# Mutating a nanobody against a WGR domain

The target is a WGR domain from Pleurocapsales.

Target sequence: MTTYNLHLWKSASWKKETRYYNCQLQQNLFGDWIIVRSWGAQSSKRGRTMEQVCDSYTSACSAFQGVAKRRIAREYQLVTKQEY

Starting nanobody, numbered sequentially along the chain: QVQLQESGGGLVQAGGSLRLSCAASGSTDSIDAMGWYRQAPGKEREQVAGINRDGKTAYADSVKGRFTISRDNDTVYLQMNSLKPEDTAVYYCAAIVKISASGGLREYYWGQGTQVTVSS

Computed backbone of the complex, before any changes:
């Protein structure tokens, strides 16, 4: 049985012009910490989704922060941010 | 490149059963895992079941004991028993493809979705 620590999960969404970018820090059904990133054109139903399995929660947090820093550096505008 | 074709959705009474199928084609040798996700109106897409290349399965707590995922070559199935109105959603098949040889980086490929509606 997988124990979810929902209070540790994070998500953020950004937009720039016609594009969107989402990032979620969560646990998969096997309990692994993962970073799931999705991006594409806001007008399109075709986007890309990728996951990175992380060795630990700390590693996942570092990866999440790196995504956020890169979005800010690329002038994306934060739309939503949730840290439980 | 992986393409997914789902089938088997429909309308069923509460307590009934449905069997979903998802056939993968294209570069299927690169598939590391397959799974089923669902999305109800106004809610986020959630994973309900997954199956790895080695045959290990996992389920969301909300469907354990009622749903069974299985795989035959490049086709994955979801047997859904004891269906409840809460199971109403569009169900999506996913194939997860390993991108890097050493990293944990994997890309998701999605099917078009199949509607499951459970009436009370």
């Amino acid at each position: 049985m997988t124990t979810y620590n929902l209070h540790l999960w994070k998500s953020a969404s950004w937009k720039k012009e016609t594009r969107y970018y989402n990032c979620q820090l969560q646990q998969n059904l096997f309990g692994d910490w993962i970073i799931v990133r999705s991006w594409g054109a806001q007008s399109s139903k075709r986007g890309r989704t990728m996951e990175q399995v992380c060795d630990s929660y700390t590693s996942a947090c570092s990866a999440f922060q790196g995504v956020a820093k890169r979005r800010i550096a690329r002038e994306y505008q934060l739309v939503t941010k949730q840290e439980y | 490149q992986v393409q997914l074709q789902e089938s088997g959705g429909g309308l069923v009474q509460a307590g009934g059963s449905l069997r979903l199928s998802c056939a993968a084609s294209g570069s299927t040798d690169s598939i590391d895992a397959m799974g089923w996700y669902r999305q109800a109106p106004g809610k986020e897409r959630e994973q309900v079941a997954g199956i790895n290349r080695d045959g290990k399965t996992a389920y969301a707590d909300s469907v354990k004991g009622r749903f069974t995922i299985s795989r035959d070559n490049d086709t994955v199935y979801l047997q859904m028993n004891s269906l409840k109105p809460e199971d109403t959603a569009v169900y999506y098949c996913a194939a997860i493809v390993k991108i890097s040889a050493s990293g944990g980086l994997r890309e998701y490929y999605w099917g078009q979705g199949t509607q499951v509606t459970v009436s009370s």

All structures and outcomes here are computed predictions, and real binding may differ.

## 1. N52I and Y59W

In the binder's CDR2, N52 rests against target F30, while Y59 grazes target L29. How do N52I and Y59W alter the interaction?

Prediction: It is essentially unaltered. I52 still meets target F30, and the larger W59 gains no real hold on target L29. The starting design remains the baseline.

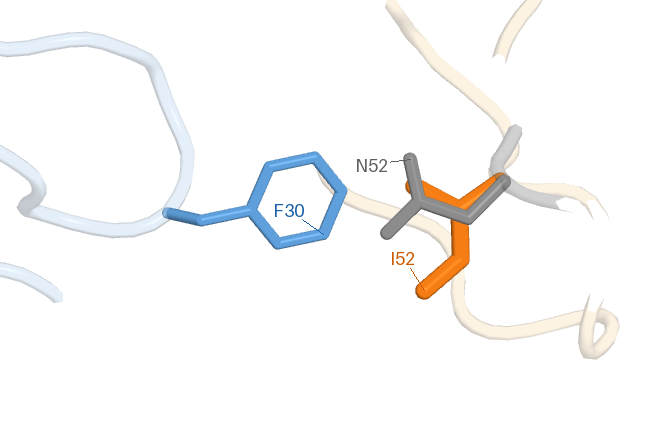
N52I beside target F30, with the old side chain gray, the new one orange and the target blue. These views use one predicted model apiece and draw its polar contacts as dashes; a bond that most other predictions lack is treated as absent in the text.

## 2. Y108I

Y108 in CDR3 pairs its backbone with target T49, packs against target T49 and E51, and hydrogen-bonds to the latter. Is binding better after Y108I?

Prediction: Better, yes. I108 gives up only the bond to target E51. In the binder's framework, W110 now packs against and hydrogen-bonds to target T49, and E44 bonds to target Q24. The smaller side chain may let the framework settle closer. This candidate becomes the baseline.

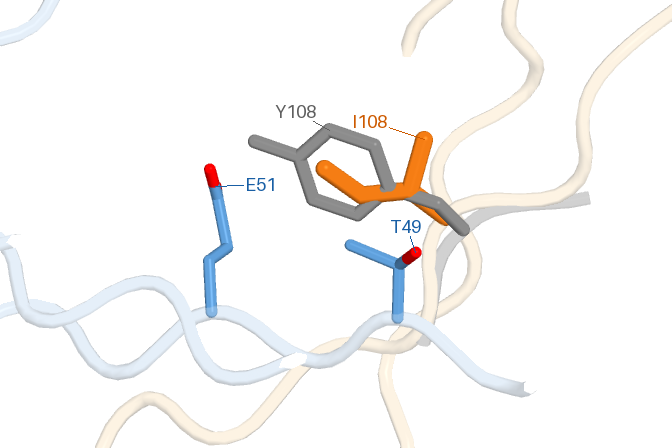
Y108I with target T49 and E51.

## 3. R106Y

R106 in CDR3 holds target E51 through a backbone hydrogen bond, packing and a salt bridge. What would you expect R106Y to do to binding strength?

Prediction: Probably weaken it greatly. Y106 keeps the backbone bond and leans on target V53, but the salt bridge disappears, as does binder E107's packing against target M50. Losing the charge pair appears costly in this setting. The baseline stands.

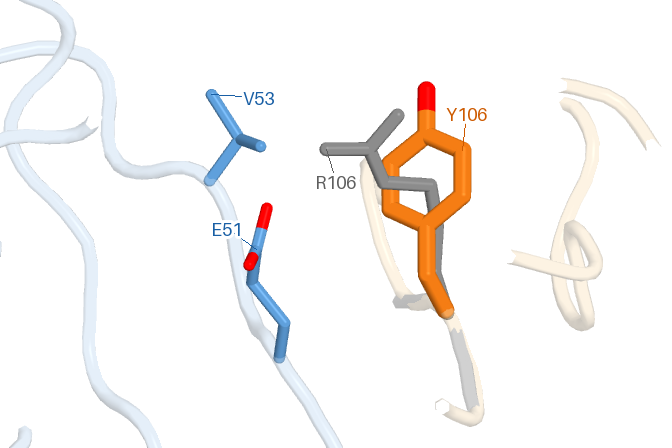
R106Y with target E51 and V53.

## 4. N52R and A58I

In CDR2, N52 now only brushes target F30, while A58 sits against target L29 and F30. How do N52R and A58I change binding?

Prediction: They erode it severely. R52 finds no stable partner, and I58 meets the same pair as alanine did. Charge or extra bulk may fit poorly beside this hydrophobic loop, but the two effects cannot be separated. Neither mutation is kept.

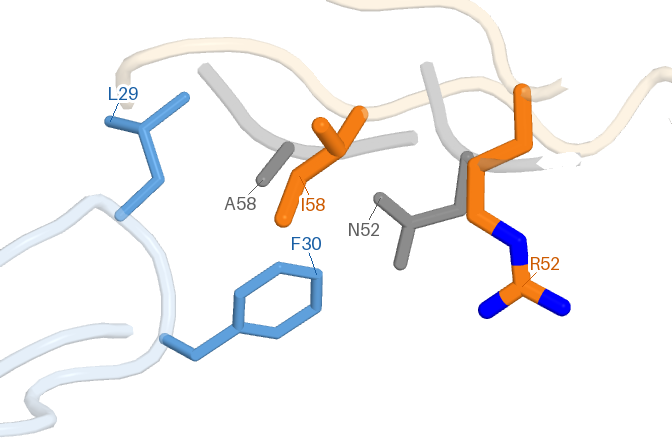
A58I and N52R with target L29 and F30.

## 5. G50T and G104R

G50 in CDR2 hardly reaches target L29, and G104 in CDR3 pairs its backbone with target V53. What do G50T and G104R do to affinity?

Prediction: They raise it. T50 packs against target F30. R104 keeps the backbone bond, lies against target V53 and forms a salt bridge with target D55. Binder Q47 gains a bond to target L29's backbone, while binder L105 loses its packing with target M50. Either new side chain could explain the gain, and both enter the baseline.

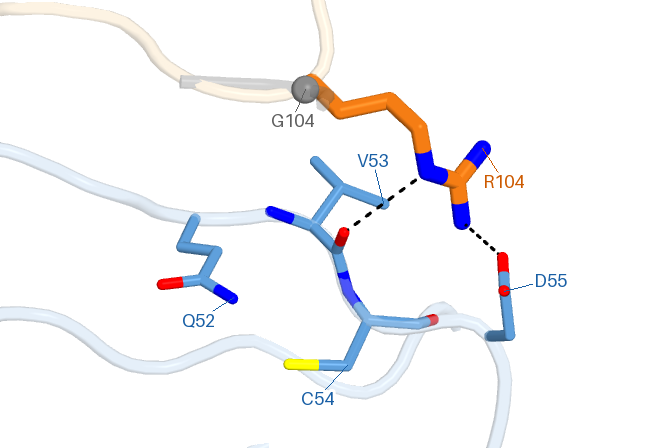
G104R with target Q52, V53, C54 and D55.

## 6. K56Y and E107Y

K56 in CDR2 lies against target F30. E107 in CDR3 forms a salt bridge with target R48 and touches target M50. What is the effect of K56Y and E107Y on binding?

Prediction: Negative. Y56 makes no lasting contact. Y107 stays against target M50 but offers target R48 only a hydrogen bond. These losses probably outweigh binder L105's return to target M50. The baseline is unchanged.

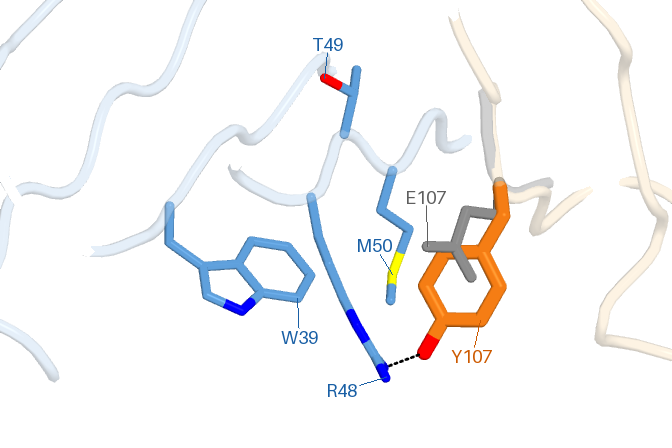
E107Y with target W39, R48, T49 and M50.

## 7. A58G

A58 in CDR2 nestles against target L29 and F30. How does A58G alter the interaction?

Prediction: It leaves it about the same. G58 only skims both residues, suggesting that the methyl group contributes little. The baseline keeps alanine.

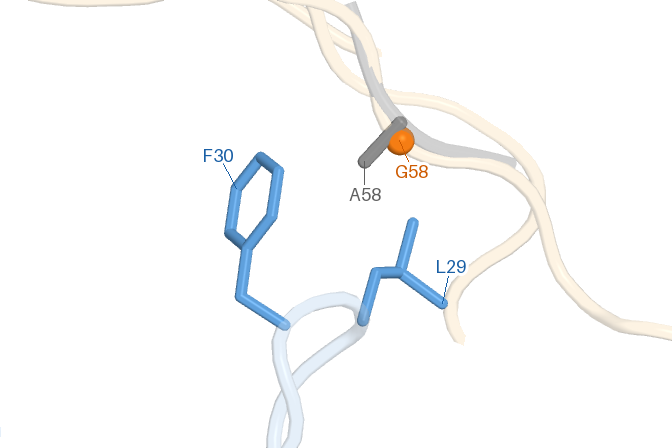
A58G with target L29 and F30.

## 8. T50F and I108H

Binder T50 touches target F30, and binder I108 packs against target T49 and E51, pairing backbones with the former. Is binding better after T50F and I108H?

Prediction: No, it is worse. Both positions keep their contacts, and H108 adds a hydrogen bond to target E51. Binder Q47 picks up target Q27 and N28, but the framework bonds from E44 and W110 disappear, perhaps because the binder shifts. Both mutations are dropped.

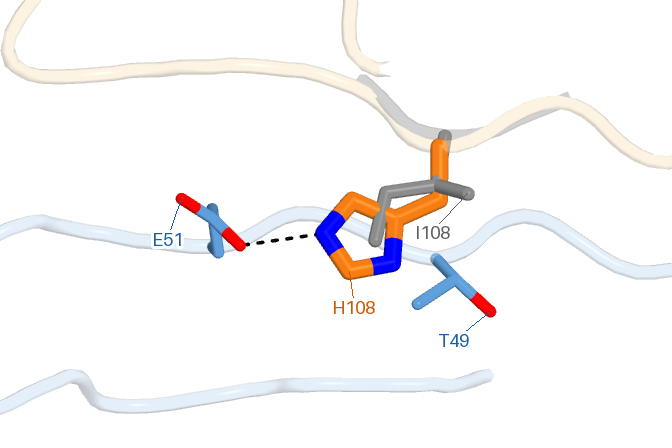
I108H with target T49 and E51.

## 9. G103I and R106Y

In CDR3, G103 has no regular partner, while R106 makes its backbone bond and salt bridge with target E51. What would you expect from G103I and R106Y together?

Prediction: Probably stronger binding. I103 makes a backbone hydrogen bond to target Q52, Y106 trades the salt bridge for packing against target V53, and binder L105 regains target M50. R106Y alone fares badly in candidate 3, so I103 may compensate, or R104's salt bridge may make the old one dispensable. Both mutations join the baseline.

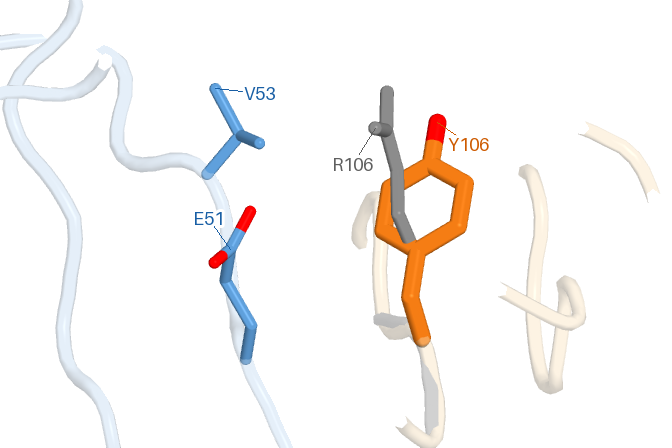
R106Y with target E51 and V53.

## 10. K56R and Y106F

Binder K56 touches target F30, while binder Y106 pairs backbones with target E51 and rests on target V53. How do K56R and Y106F change binding?

Prediction: They leave it much as it is. R56 has no consistent contact, while F106 preserves both of tyrosine's, so the hydroxyl seems unnecessary. The baseline stands.

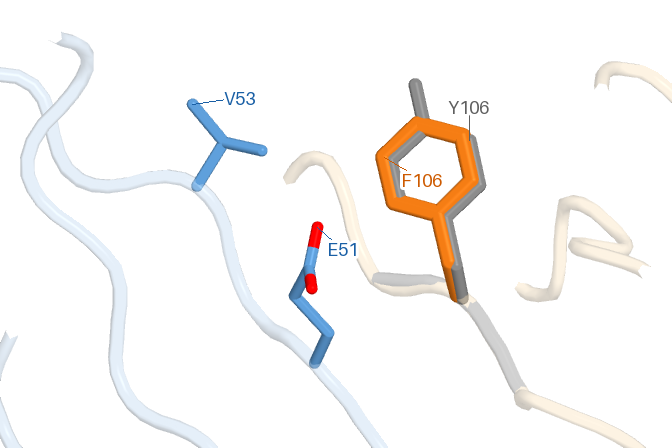
Y106F with target E51 and V53.

## 11. T50Q and Y59F

In CDR2, T50 sits against target F30, and Y59 brushes target L29. What do T50Q and Y59F do to affinity?

Prediction: They leave it about unchanged. Q50 and F59 reproduce those contacts, suggesting that glutamine can stand in for threonine. Neither is carried forward.

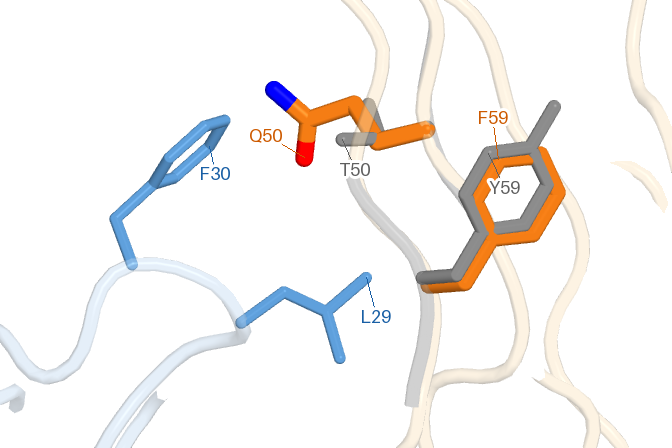
T50Q and Y59F with target L29 and F30.

## 12. Y59D and R104Y

Binder Y59 grazes target L29. Binder R104 packs against target V53, bonds to the backbones of target V53 and C54, and pairs its charge with target D55. What is the effect of Y59D and R104Y on binding?

Prediction: Strongly negative. The candidate cannot be placed reliably on the target, so its contacts are unknown. Losing arginine's network is a plausible cause, though D59's new charge could contribute. The baseline stays.

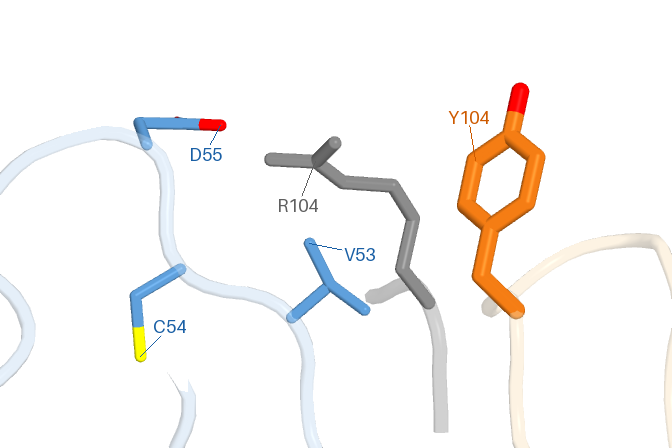
R104Y laid onto the baseline's pose, with target V53, C54 and D55.

## 13. T50G and I108T

Binder T50 meets target F30, and binder I108 packs and pairs backbones with target T49. How do T50G and I108T alter the interaction?

Prediction: It is diminished. G50 loses target F30 and scarcely reaches target L29. T108 keeps isoleucine's contacts but is more polar. Reduced hydrophobic packing at either site may be responsible, and neither mutation is kept.

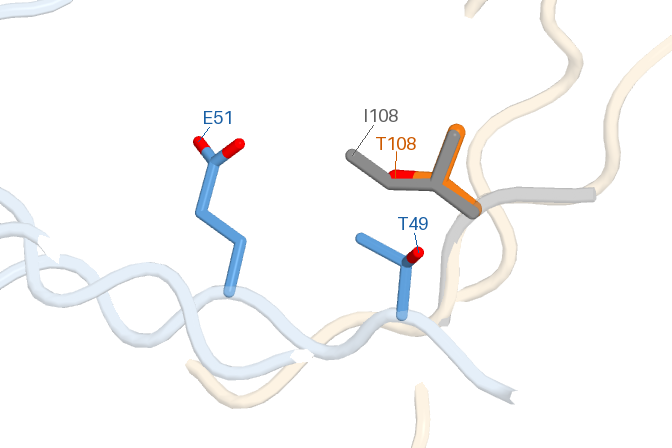
I108T with target T49 and E51.

## 14. R104F and Y106M

Binder R104 engages target V53, C54 and D55, and binder Y106 engages target E51 and V53. Is binding better after R104F and Y106M?

Prediction: No, it is far worse, and no dependable binding arrangement emerges. Phenylalanine cannot form the salt bridge to target D55, a likely factor, although M106 may share the blame. The baseline holds.

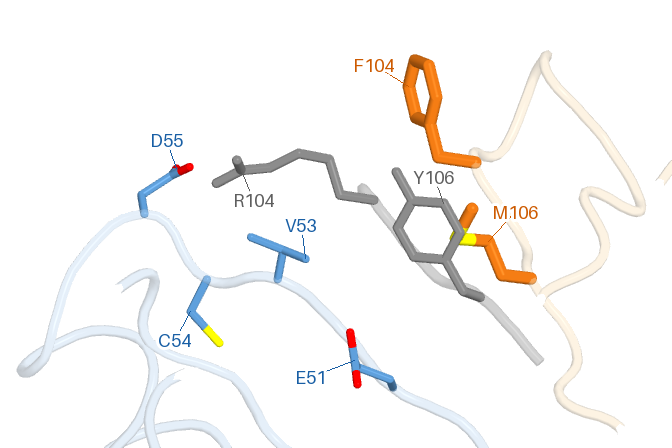
R104F and Y106M laid onto the baseline's pose, with target E51, V53, C54 and D55.

## 15. L105M and E107Q

In CDR3, L105 packs against target M50 and Q52, while E107 touches target M50 and pairs its charge with target R48. What would you expect L105M and E107Q to do to binding?

Prediction: Probably weaken it sharply. The binder's placement becomes uncertain. Glutamine keeps glutamate's shape but lacks the charge that suits target R48, and flexible methionine may pack less well than leucine. Either could matter, and both are discarded.

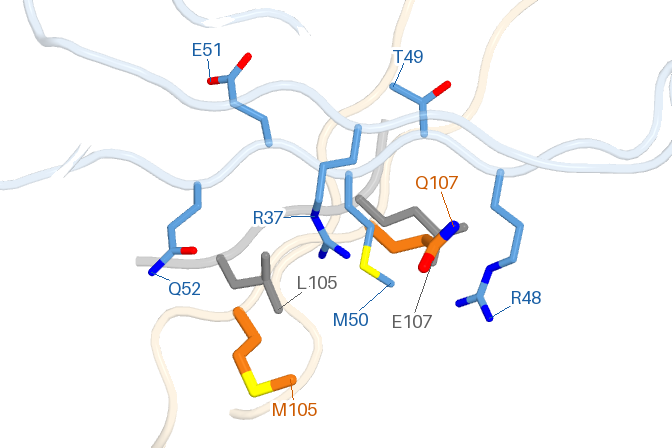
L105M and E107Q laid onto the baseline's pose, with target R37 and R48 through Q52.

## 16. R104A and L105I

Binder R104 spans target V53 to D55, and its neighbour L105 lies against target M50 and Q52. How do R104A and L105I change binding?

Prediction: They erode it badly, leaving no trustworthy pose to inspect. Alanine cannot supply arginine's charge or reach, and isoleucine's branching near the backbone might also disturb packing. The baseline is retained.

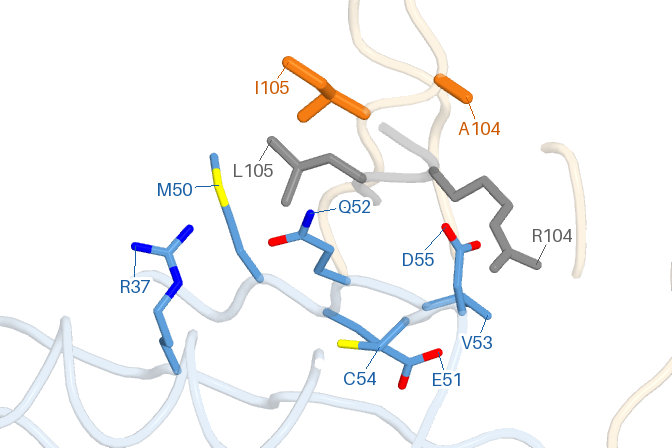
R104A and L105I laid onto the baseline's pose, with target R37 and M50 through D55.

## 17. A58G and A101P

A58 in CDR2 contacts target L29 and F30, while A101 in CDR3 has no steady partner. What do A58G and A101P do to affinity?

Prediction: They leave it roughly unchanged. G58 only brushes the target loop, and P101 stays unengaged. Binder I103 loses its bond to target Q52, and binder L105 its packing with target M50. The contacts do not explain why this costs so little. Neither mutation is adopted.

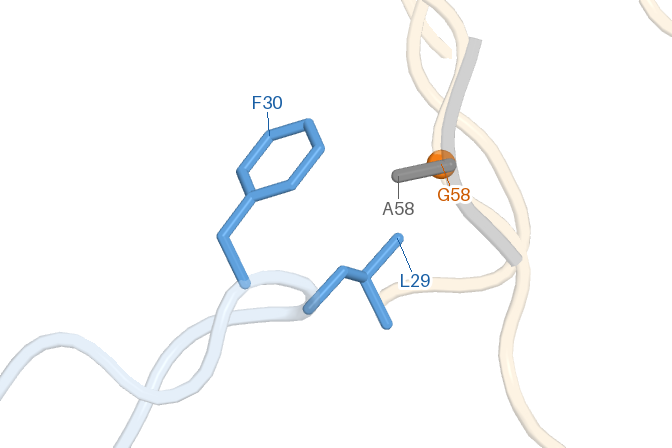
A58G with target L29 and F30.

## What this target wants

The best design is candidate 9, which carries G50T, G103I, G104R, R106Y and Y108I. It is predicted to bind far better than the start, with a confidently modelled interface.

Final sequence: QVQLQESGGGLVQAGGSLRLSCAASGSTDSIDAMGWYRQAPGKEREQVATINRDGKTAYADSVKGRFTISRDNDTVYLQMNSLKPEDTAVYYCAAIVKISASIRLYEIYWGQGTQVTVSS

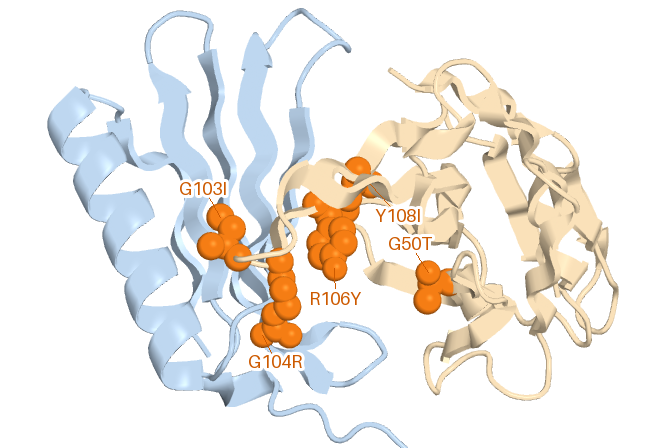
The final complex, with the target pale blue, the binder pale orange and the mutated side chains as orange spheres.

The predictions favor a CDR3 that runs alongside the target's strand, with binder positions 104, 106 and 108 pairing backbones with target V53, E51 and T49. Complementary charges flank this pairing: binder R104 meets target D55, and binder E107 meets target R48. Every candidate removing either charge fares worse, though always alongside a second mutation.

Between those charges, the favored binder keeps leucine at 105, and accepts an aromatic ring at 106 in the presence of T50, I103 and R104. Compact, hydrophobic I108 is the only gain isolated by a single mutation, and comes with framework contacts from E44 and W110.

Against the target's L29 and F30 loop, the predictions favor threonine or glutamine at binder position 50 and tolerate alanine or glycine at 58. They argue against combining charge at 52 with bulk at 58, against neutralizing 104 or 107, and against gaining a local hydrogen bond at the expense of the framework's contacts.